# Substitutions in a minibinder against a Eubacteriales minor capsid protein

Target, a minor capsid protein from Eubacteriales (possibly one domain): MDKGKEPLDKNWKSSTIKYDTQLFAENQIEFMKEIGISINFSNISDDDYVAIEEKVSEYLQKKGFNEDYSPNEDGKMCESILDML

Starting binder: SNLSEAEAAEARRERRIRRRYKAKHQIALNKMQEILEERFGDEDTEAVREARRAIREKGEEKERLMANPNATEEEMERLFQELKALHAEVEAL

Predicted starting complex, target first:
């Protein structure tokens, strides 16, 4: 008899606590790993979110734009990740 | 308070615009700093000193603008245009 008791999940309708119920998409995670972000993506702490913001923002600045200042594909990926924060 | 999806989308758009300008401002500053380092290194002529000062002052302006939560897209675009003009002056040294 392996029934766990779980409390009823409350549907959070507030826009203020988004990341409690959200995981990054697989391609976003792969990109973050490629640029050197090493965290447990299954359990992202508040400090991890700060590190993601800092490292992805730095990468966007250094590598995310073409010579004409338009975003390239890496830049668009960085922006999609930062939009989740 | 709860935001509608339209309000949340607008907030994301505004954050994206600000991040793009922060990057563009810094990229332009970095390009000018690289020009001065690569072409003039230890040179201390009046023209090079003035260019270094101008770049530093624009960097400080960028930091103040990005620290201002009420900075408008127009203000960020204006700074970007000033940075591009300064970049052209630095290129011409």
């Amino acid at each position: 008899m392996d029934k766990g008791k779980e409390p009823l999940d409350k549907n959070w309708k507030s826009s203020t606590i988004k990341y409690d119920t959200q995981l990054f998409a697989e391609n976003q995670i792969e990109f973050m790993k490629e640029i050197g972000i090493s965290i447990n993506f299954s359990n992202i702490s508040d400090d991890d979110y700060v590190a993601i913001e800092e490292k992805v923002s730095e990468y966007l600045q250094k590598k995310g734009f073409n010579e004409d200042y338009s975003p390239n594909e890496d830049g668009k990926m960085c922006e999609s990740i930062l939009d989740m924060l | 308070s709860n935001l509608s999806e339209a309000e949340a989308a607008e907030a994301r758009r505004e954050r994206r615009i600000r991040r793009r300008y922060k990057a563009k401002h810094q990229i332009a500053l970095n390009k000018m700093q690289e020009i001065l380092e690569e072409r003039f290194g230890d040179e201390d002529t009046e023209a090079v000193r003035e260019a270094r000062r101008a770049i530093r002052e624009k960097g400080e302006e960028k930091e103040r603008l990005m620290a201002n939560p009420n900075a408008t897209e127009e203000e960020m675009e204006r700074l970007f245009q000033e940075l591009k003009a300064l970049h052209a002056e630095v290129e011409a040294l």

All structures and effects here are computational predictions for the binding interface, not measurements.

## Trial 1: R16K and A23Y

There is reason to expect that R16K with A23Y makes binding much weaker. In the binder's first helix, R16 forms a salt bridge with target D83 and A23 rests against target F65. Lysine keeps the charge with less reach, while tyrosine adds considerable bulk. The variant has no reliable placement, and either substitution could be responsible.

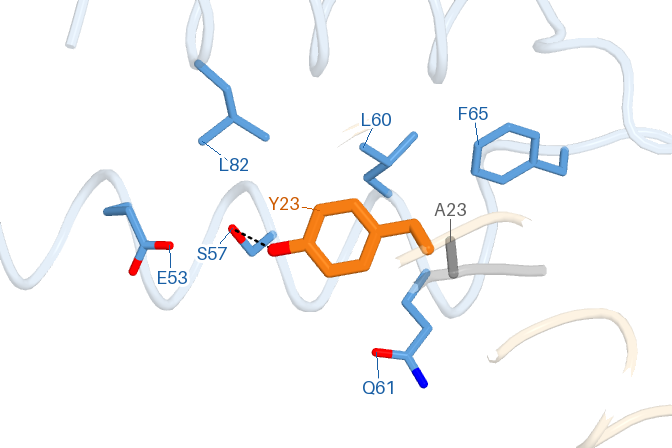
A23Y near target L60, Q61 and F65, with the old side chain gray, the new one orange and target residues blue. Throughout, dashed lines are the polar contacts of just the one model drawn; some don't hold up in repeat predictions, and the text doesn't count them.

## Trial 2: A23E and F80R

A23E with F80R likely makes a far looser binder than the working design. A23 meets target F65, and F80, in the binder's third helix, meets target Y69. Both nonpolar contact residues become charged, which may explain why no convincing complex emerges.

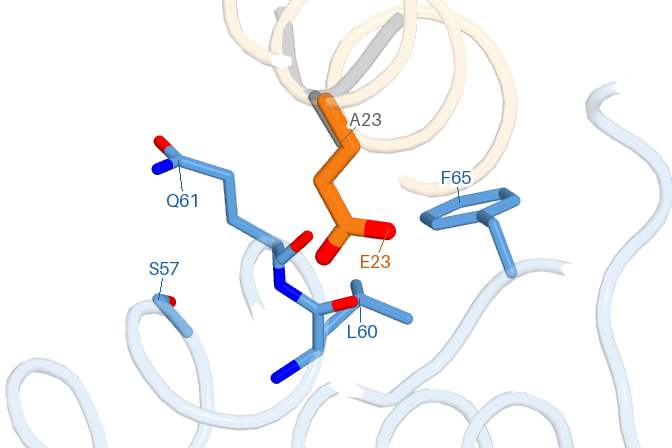
A23E overlaid on the earlier pose, near target L60, Q61 and F65.

## Trial 3: R16G and K84N

Carrying R16G and K84N, the binder is predicted to be badly impaired, with its position uncertain. Glycine cannot bridge to target D83 and tends to destabilize helices. Binder K84 only grazes target Y69, making R16G the likelier cause.

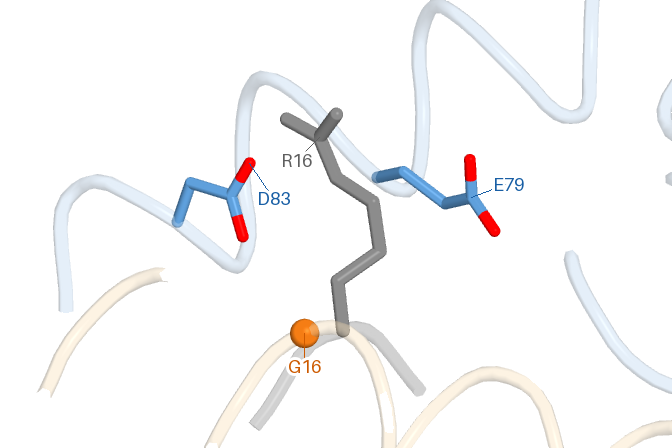
R16G beside target E79 and D83.

## Trial 4: N2L and K31P

If N2L and K31P go ahead, the working design should remain much the better binder. N2 sits in a binder loop without lasting target contact, whereas K31 pairs with target E67. Proline removes that charge and probably distorts the first helix. No dependable pose results.

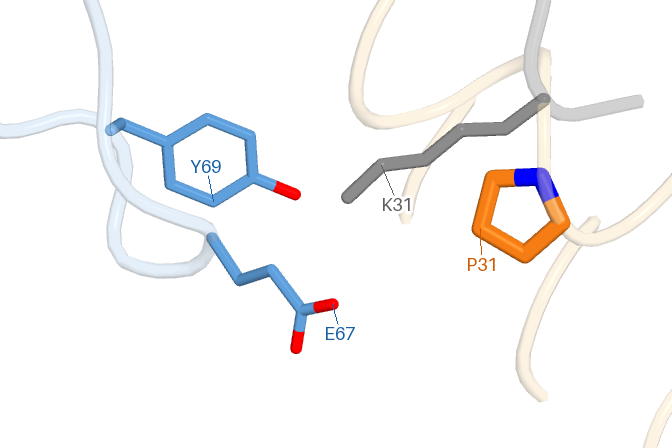
K31P beside target E67 and Y69.

## Trial 5: K24E and Q26I

The K24E/Q26I variant is modelled as engaging the target far less strongly, with no settled pose. Binder K24 lies against target Y69, and Q26 against target Q61. Reversing a charge near this acidic target may hurt, as may losing the polar glutamine.

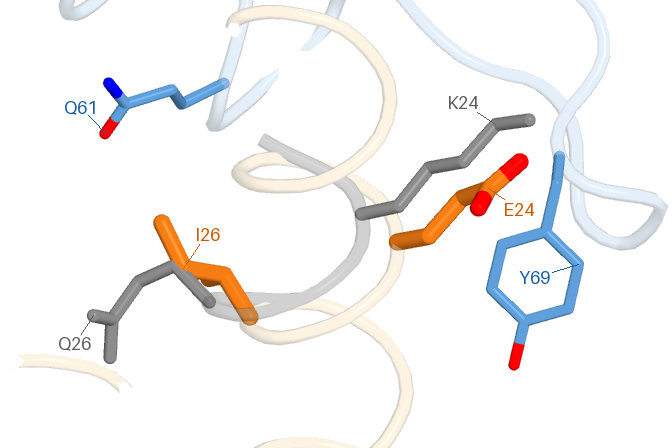
K24E and Q26I with target Q61 and Y69.

## Trial 6: R15I and K31P

Expect R15I with K31P to weaken binding sharply. Binder R15 only brushes target D83 and L85. Both K31P variants lack a trustworthy pose, which points toward the helix-breaking proline without isolating it.

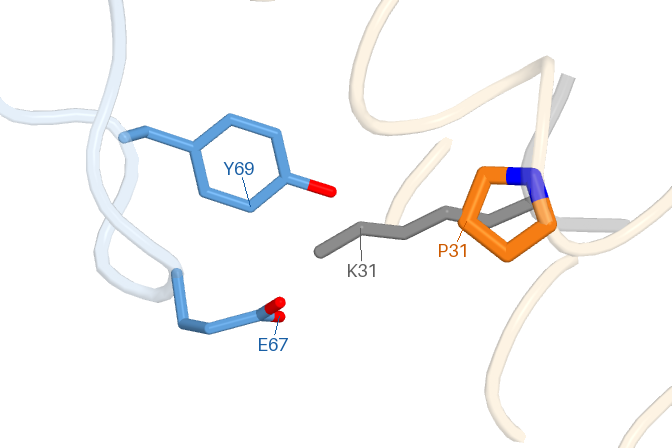
K31P overlaid on the earlier pose, near target E67 and Y69.

## Trial 7: R20L and Q26L

R20L with Q26L likely loosens binding greatly. Binder R20 lies across target F65 and P71 and forms a salt bridge with E79; leucine keeps only the F65 contact. L26 hardly reaches target Q61. The binder shifts, and its R19 pairs with E79 instead, apparently without making up the loss.

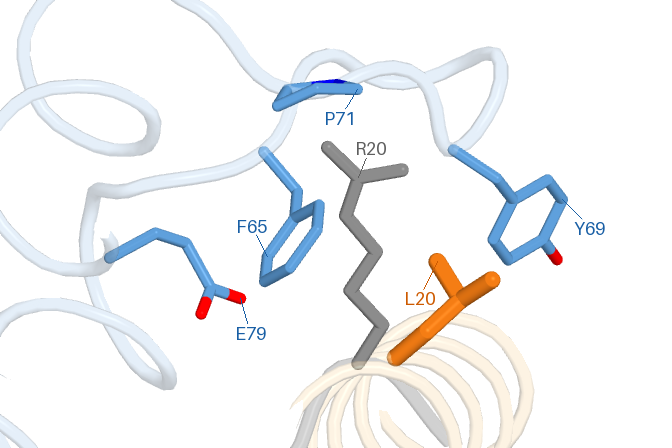
R20L among target F65, Y69, P71 and E79.

## Trial 8: R16I and Q26E

With R16I and Q26E, predicted binding is severely impaired and the pose unresolved. Isoleucine cannot form a salt bridge with target D83, and glutamate puts a negative charge beside target Q61. Both plausibly suit an acidic partner poorly.

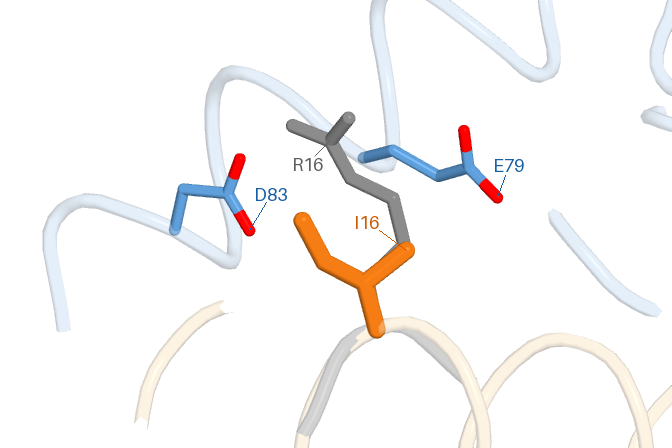
R16I overlaid on the earlier pose, near target E79 and D83.

## Trial 9: A28V and K31D

If A28V and K31D go ahead, the working design should be outperformed. Valine makes a real contact with target Y69, which alanine only skims. D31 gives up the salt bridge to target E67, suggesting that it is dispensable. Binder K24 also gains target F65, while I27 leaves Y69. Both substitutions are carried forward.

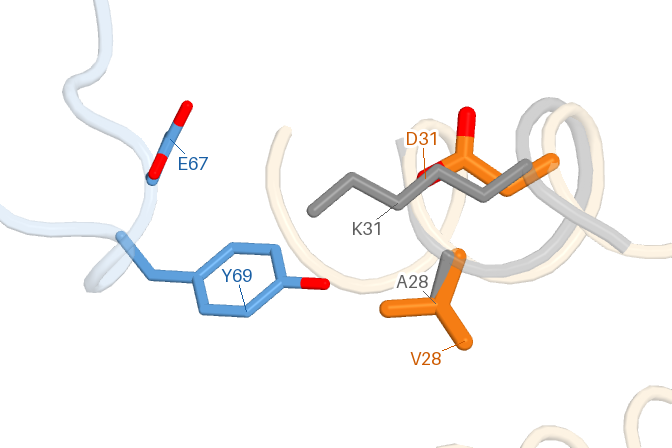
A28V and K31D with target E67 and Y69.

## Trial 10: R12T and K24Q

The R12T/K24Q variant is predicted to engage the target more strongly than the working design. T12 settles against target D83, which arginine now scarcely reaches. Q24 keeps the target F65 contact, and its amide can hydrogen-bond, here to the Y69 backbone. Binder I27 regains Y69, D31 hydrogen-bonds to it, and R19 reaches target L60. The gain may be spread over these contacts, and both substitutions stay.

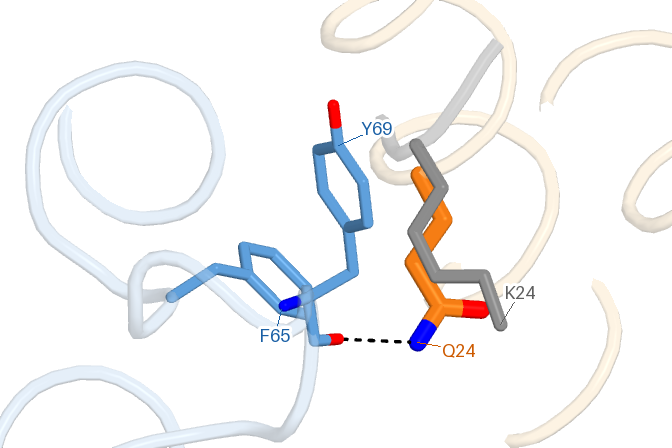
K24Q beside target F65 and Y69.

## Trial 11: R19A and R20Q

There is reason to expect much weaker binding from R19A with R20Q. These binder arginines pair with target D83 and E79, respectively, and cover neighboring nonpolar residues. Removing both charges probably costs an anchor, and the model cannot place the variant reliably.

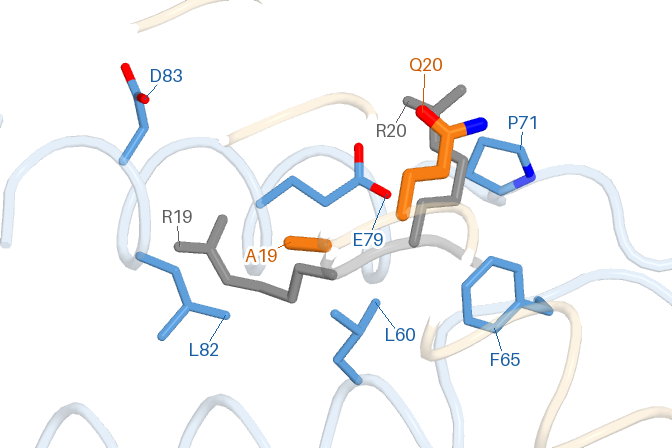
R19A and R20Q near target L60, F65, E79 and D83.

## Trial 12: R16M and F80M

R16M with F80M likely gives a far looser binder. M80 still touches target Y69. M16 touches target D83 but loses the salt bridge and the E79 contact, suggesting that length cannot replace arginine's charged tip. Binder T12, R19 and R20 also lose contacts.

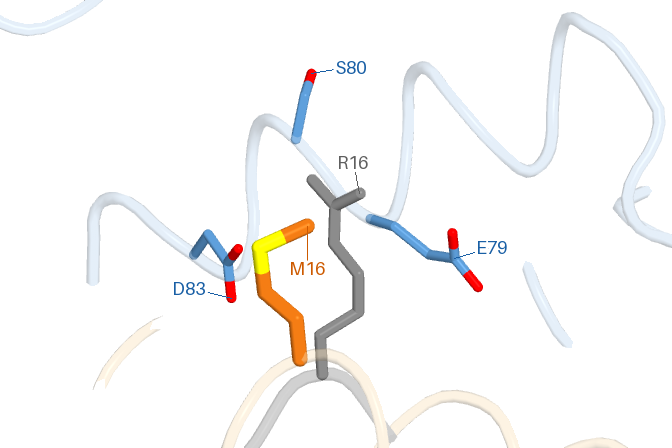
R16M beside target E79, S80 and D83.

## Trial 13: A23I and I27L

Carrying A23I and I27L, the binder shows improved predicted binding. I23 adds target L60 to alanine's Q61 and F65 contacts, plausibly filling a nonpolar patch. L27 keeps target F65 and Y69, and D31 draws closer to Y69. The gain comes even though binder positions 26 and 27 leave Q61, and R19 loses L60 and its D83 salt bridge. This becomes the working design.

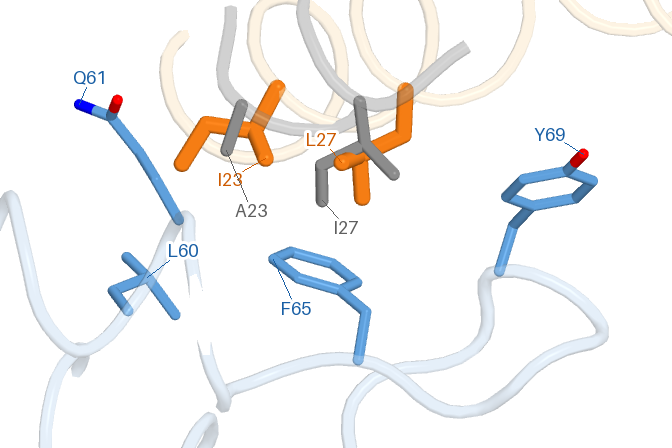
A23I and I27L with target L60, Q61, F65 and Y69.

## Trial 14: L27F and V28I

If L27F and V28I go ahead, the working design should stay far ahead. Binder L27 and V28 both already touch target Y69, so enlarging them together may crowd it. With no credible pose, that remains a guess.

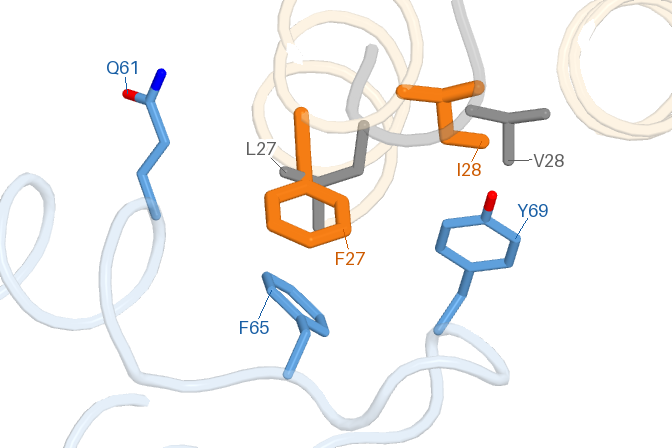
L27F and V28I near target Q61, F65 and Y69.

## Trial 15: A9E and V28A

The A9E/V28A variant is computed to engage the target less strongly. Binder position 9 makes no lasting contact either way, and A28 still touches target Y69. The contacts do not explain the drop, though alanine offers less nonpolar surface.

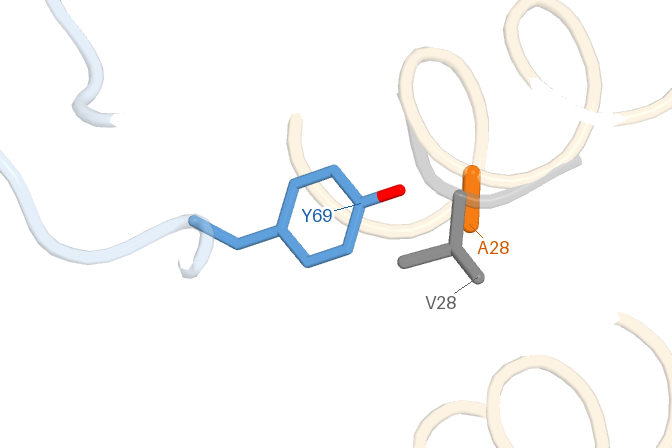
V28A beside target Y69.

## Trial 16: R20V and L27Y

Expect R20V with L27Y to make binding much weaker, with no clear pose. Valine cannot pair with target E79, and tyrosine may be too bulky between target F65 and Y69. Either could contribute.

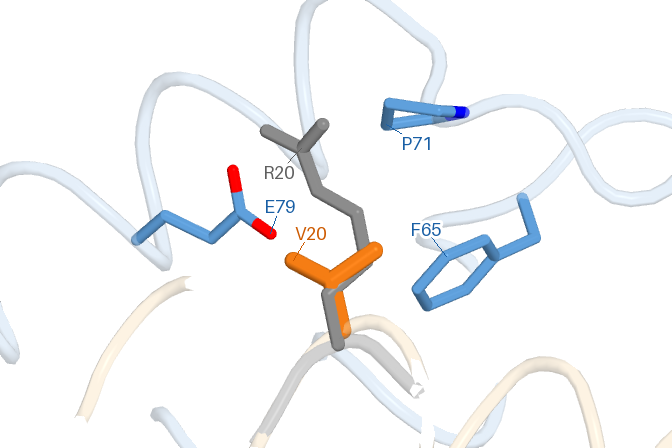
R20V overlaid on the earlier pose, near target F65, P71 and E79.

## Trial 17: T12Q and D31E

T12Q with D31E likely loosens binding. Q12 adds a hydrogen bond to the target D83 backbone, while E31 keeps its hydrogen bond to target Y69 but no longer nestles against it. Perhaps the shorter side chains fit more snugly; an extra hydrogen bond guarantees nothing.

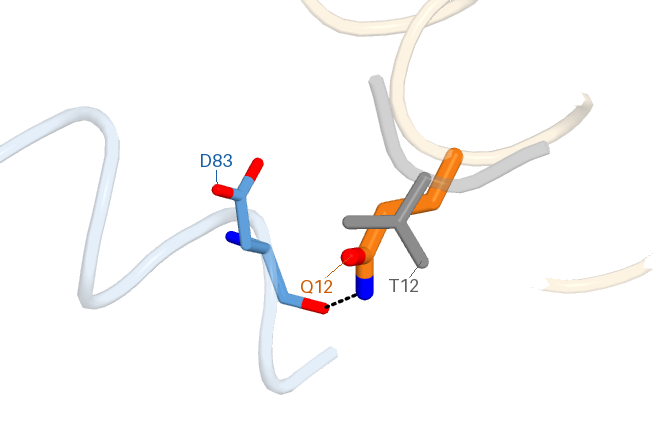
T12Q beside target D83.

## Trial 18: R19Y and L27I

Carrying R19Y and L27I, the binder is predicted to be greatly impaired. Y19 keeps target L82, adds L60 and hydrogen-bonds to S57 and Q61, while I27 retains target F65 and Y69. These contacts leave the loss unexplained, although removing a positive charge near the target's acidic residues might matter.

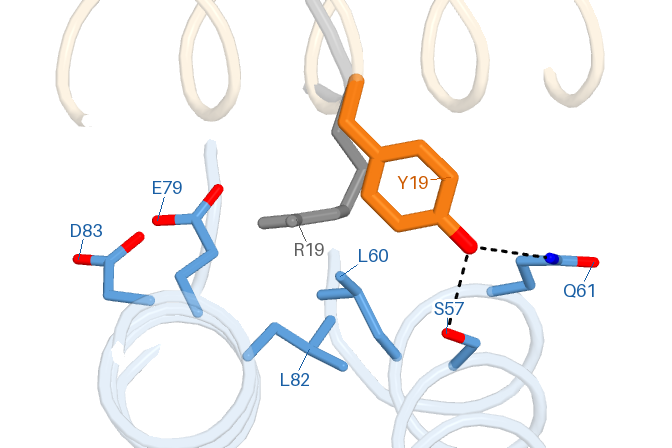
R19Y among target S57, L60, Q61, L82 and D83.

## Trial 19: T12N and Q24L

If T12N and Q24L go ahead, the working design should bind far better than the variant. N12 nearly loses target D83. L24 touches target F65 and Y69, but its side chain cannot hydrogen-bond to the Y69 backbone. Both losses may count, even though binder R19 recovers its D83 salt bridge.

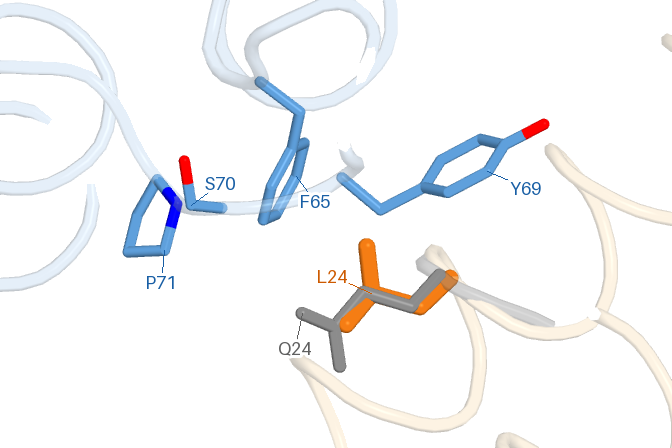
Q24L near target F65, Y69, S70 and P71.

## The final design

The best design comes from trial 13 and carries R12T, A23I, K24Q, I27L, A28V and K31D. It has a confidently modelled interface and is predicted to bind far better than the starting binder.

Final sequence: SNLSEAEAAEATRERRIRRRYKIQHQLVLNDMQEILEERFGDEDTEAVREARRAIREKGEEKERLMANPNATEEEMERLFQELKALHAEVEAL

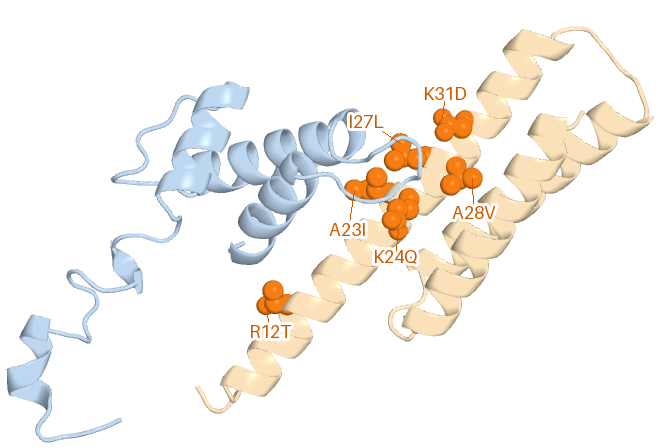
The final complex, with the target pale blue, the binder pale orange and substituted side chains as orange spheres.

## What this target wants

The predictions favor a binder whose first helix spans two kinds of surface. On the acidic one, binder R16 pairs with target D83 and R20 with E79, while T12 rests on D83 and R19 on L82. Every variant replacing one of those three arginines fares much worse.

On the more nonpolar surface, around target L60, F65 and Y69, the predictions favor medium aliphatic side chains: I23, L27 and V28, supported by F80 from the third helix. Binder Q24 and the short D31 supply hydrogen bonds to target Y69.

The predictions argue against aromatics at binder positions 19, 23 and 27, glutamate at 23, 24 or 26, charge at 80, and proline at 31. Since every trial pairs two substitutions, these single-position preferences remain inferences.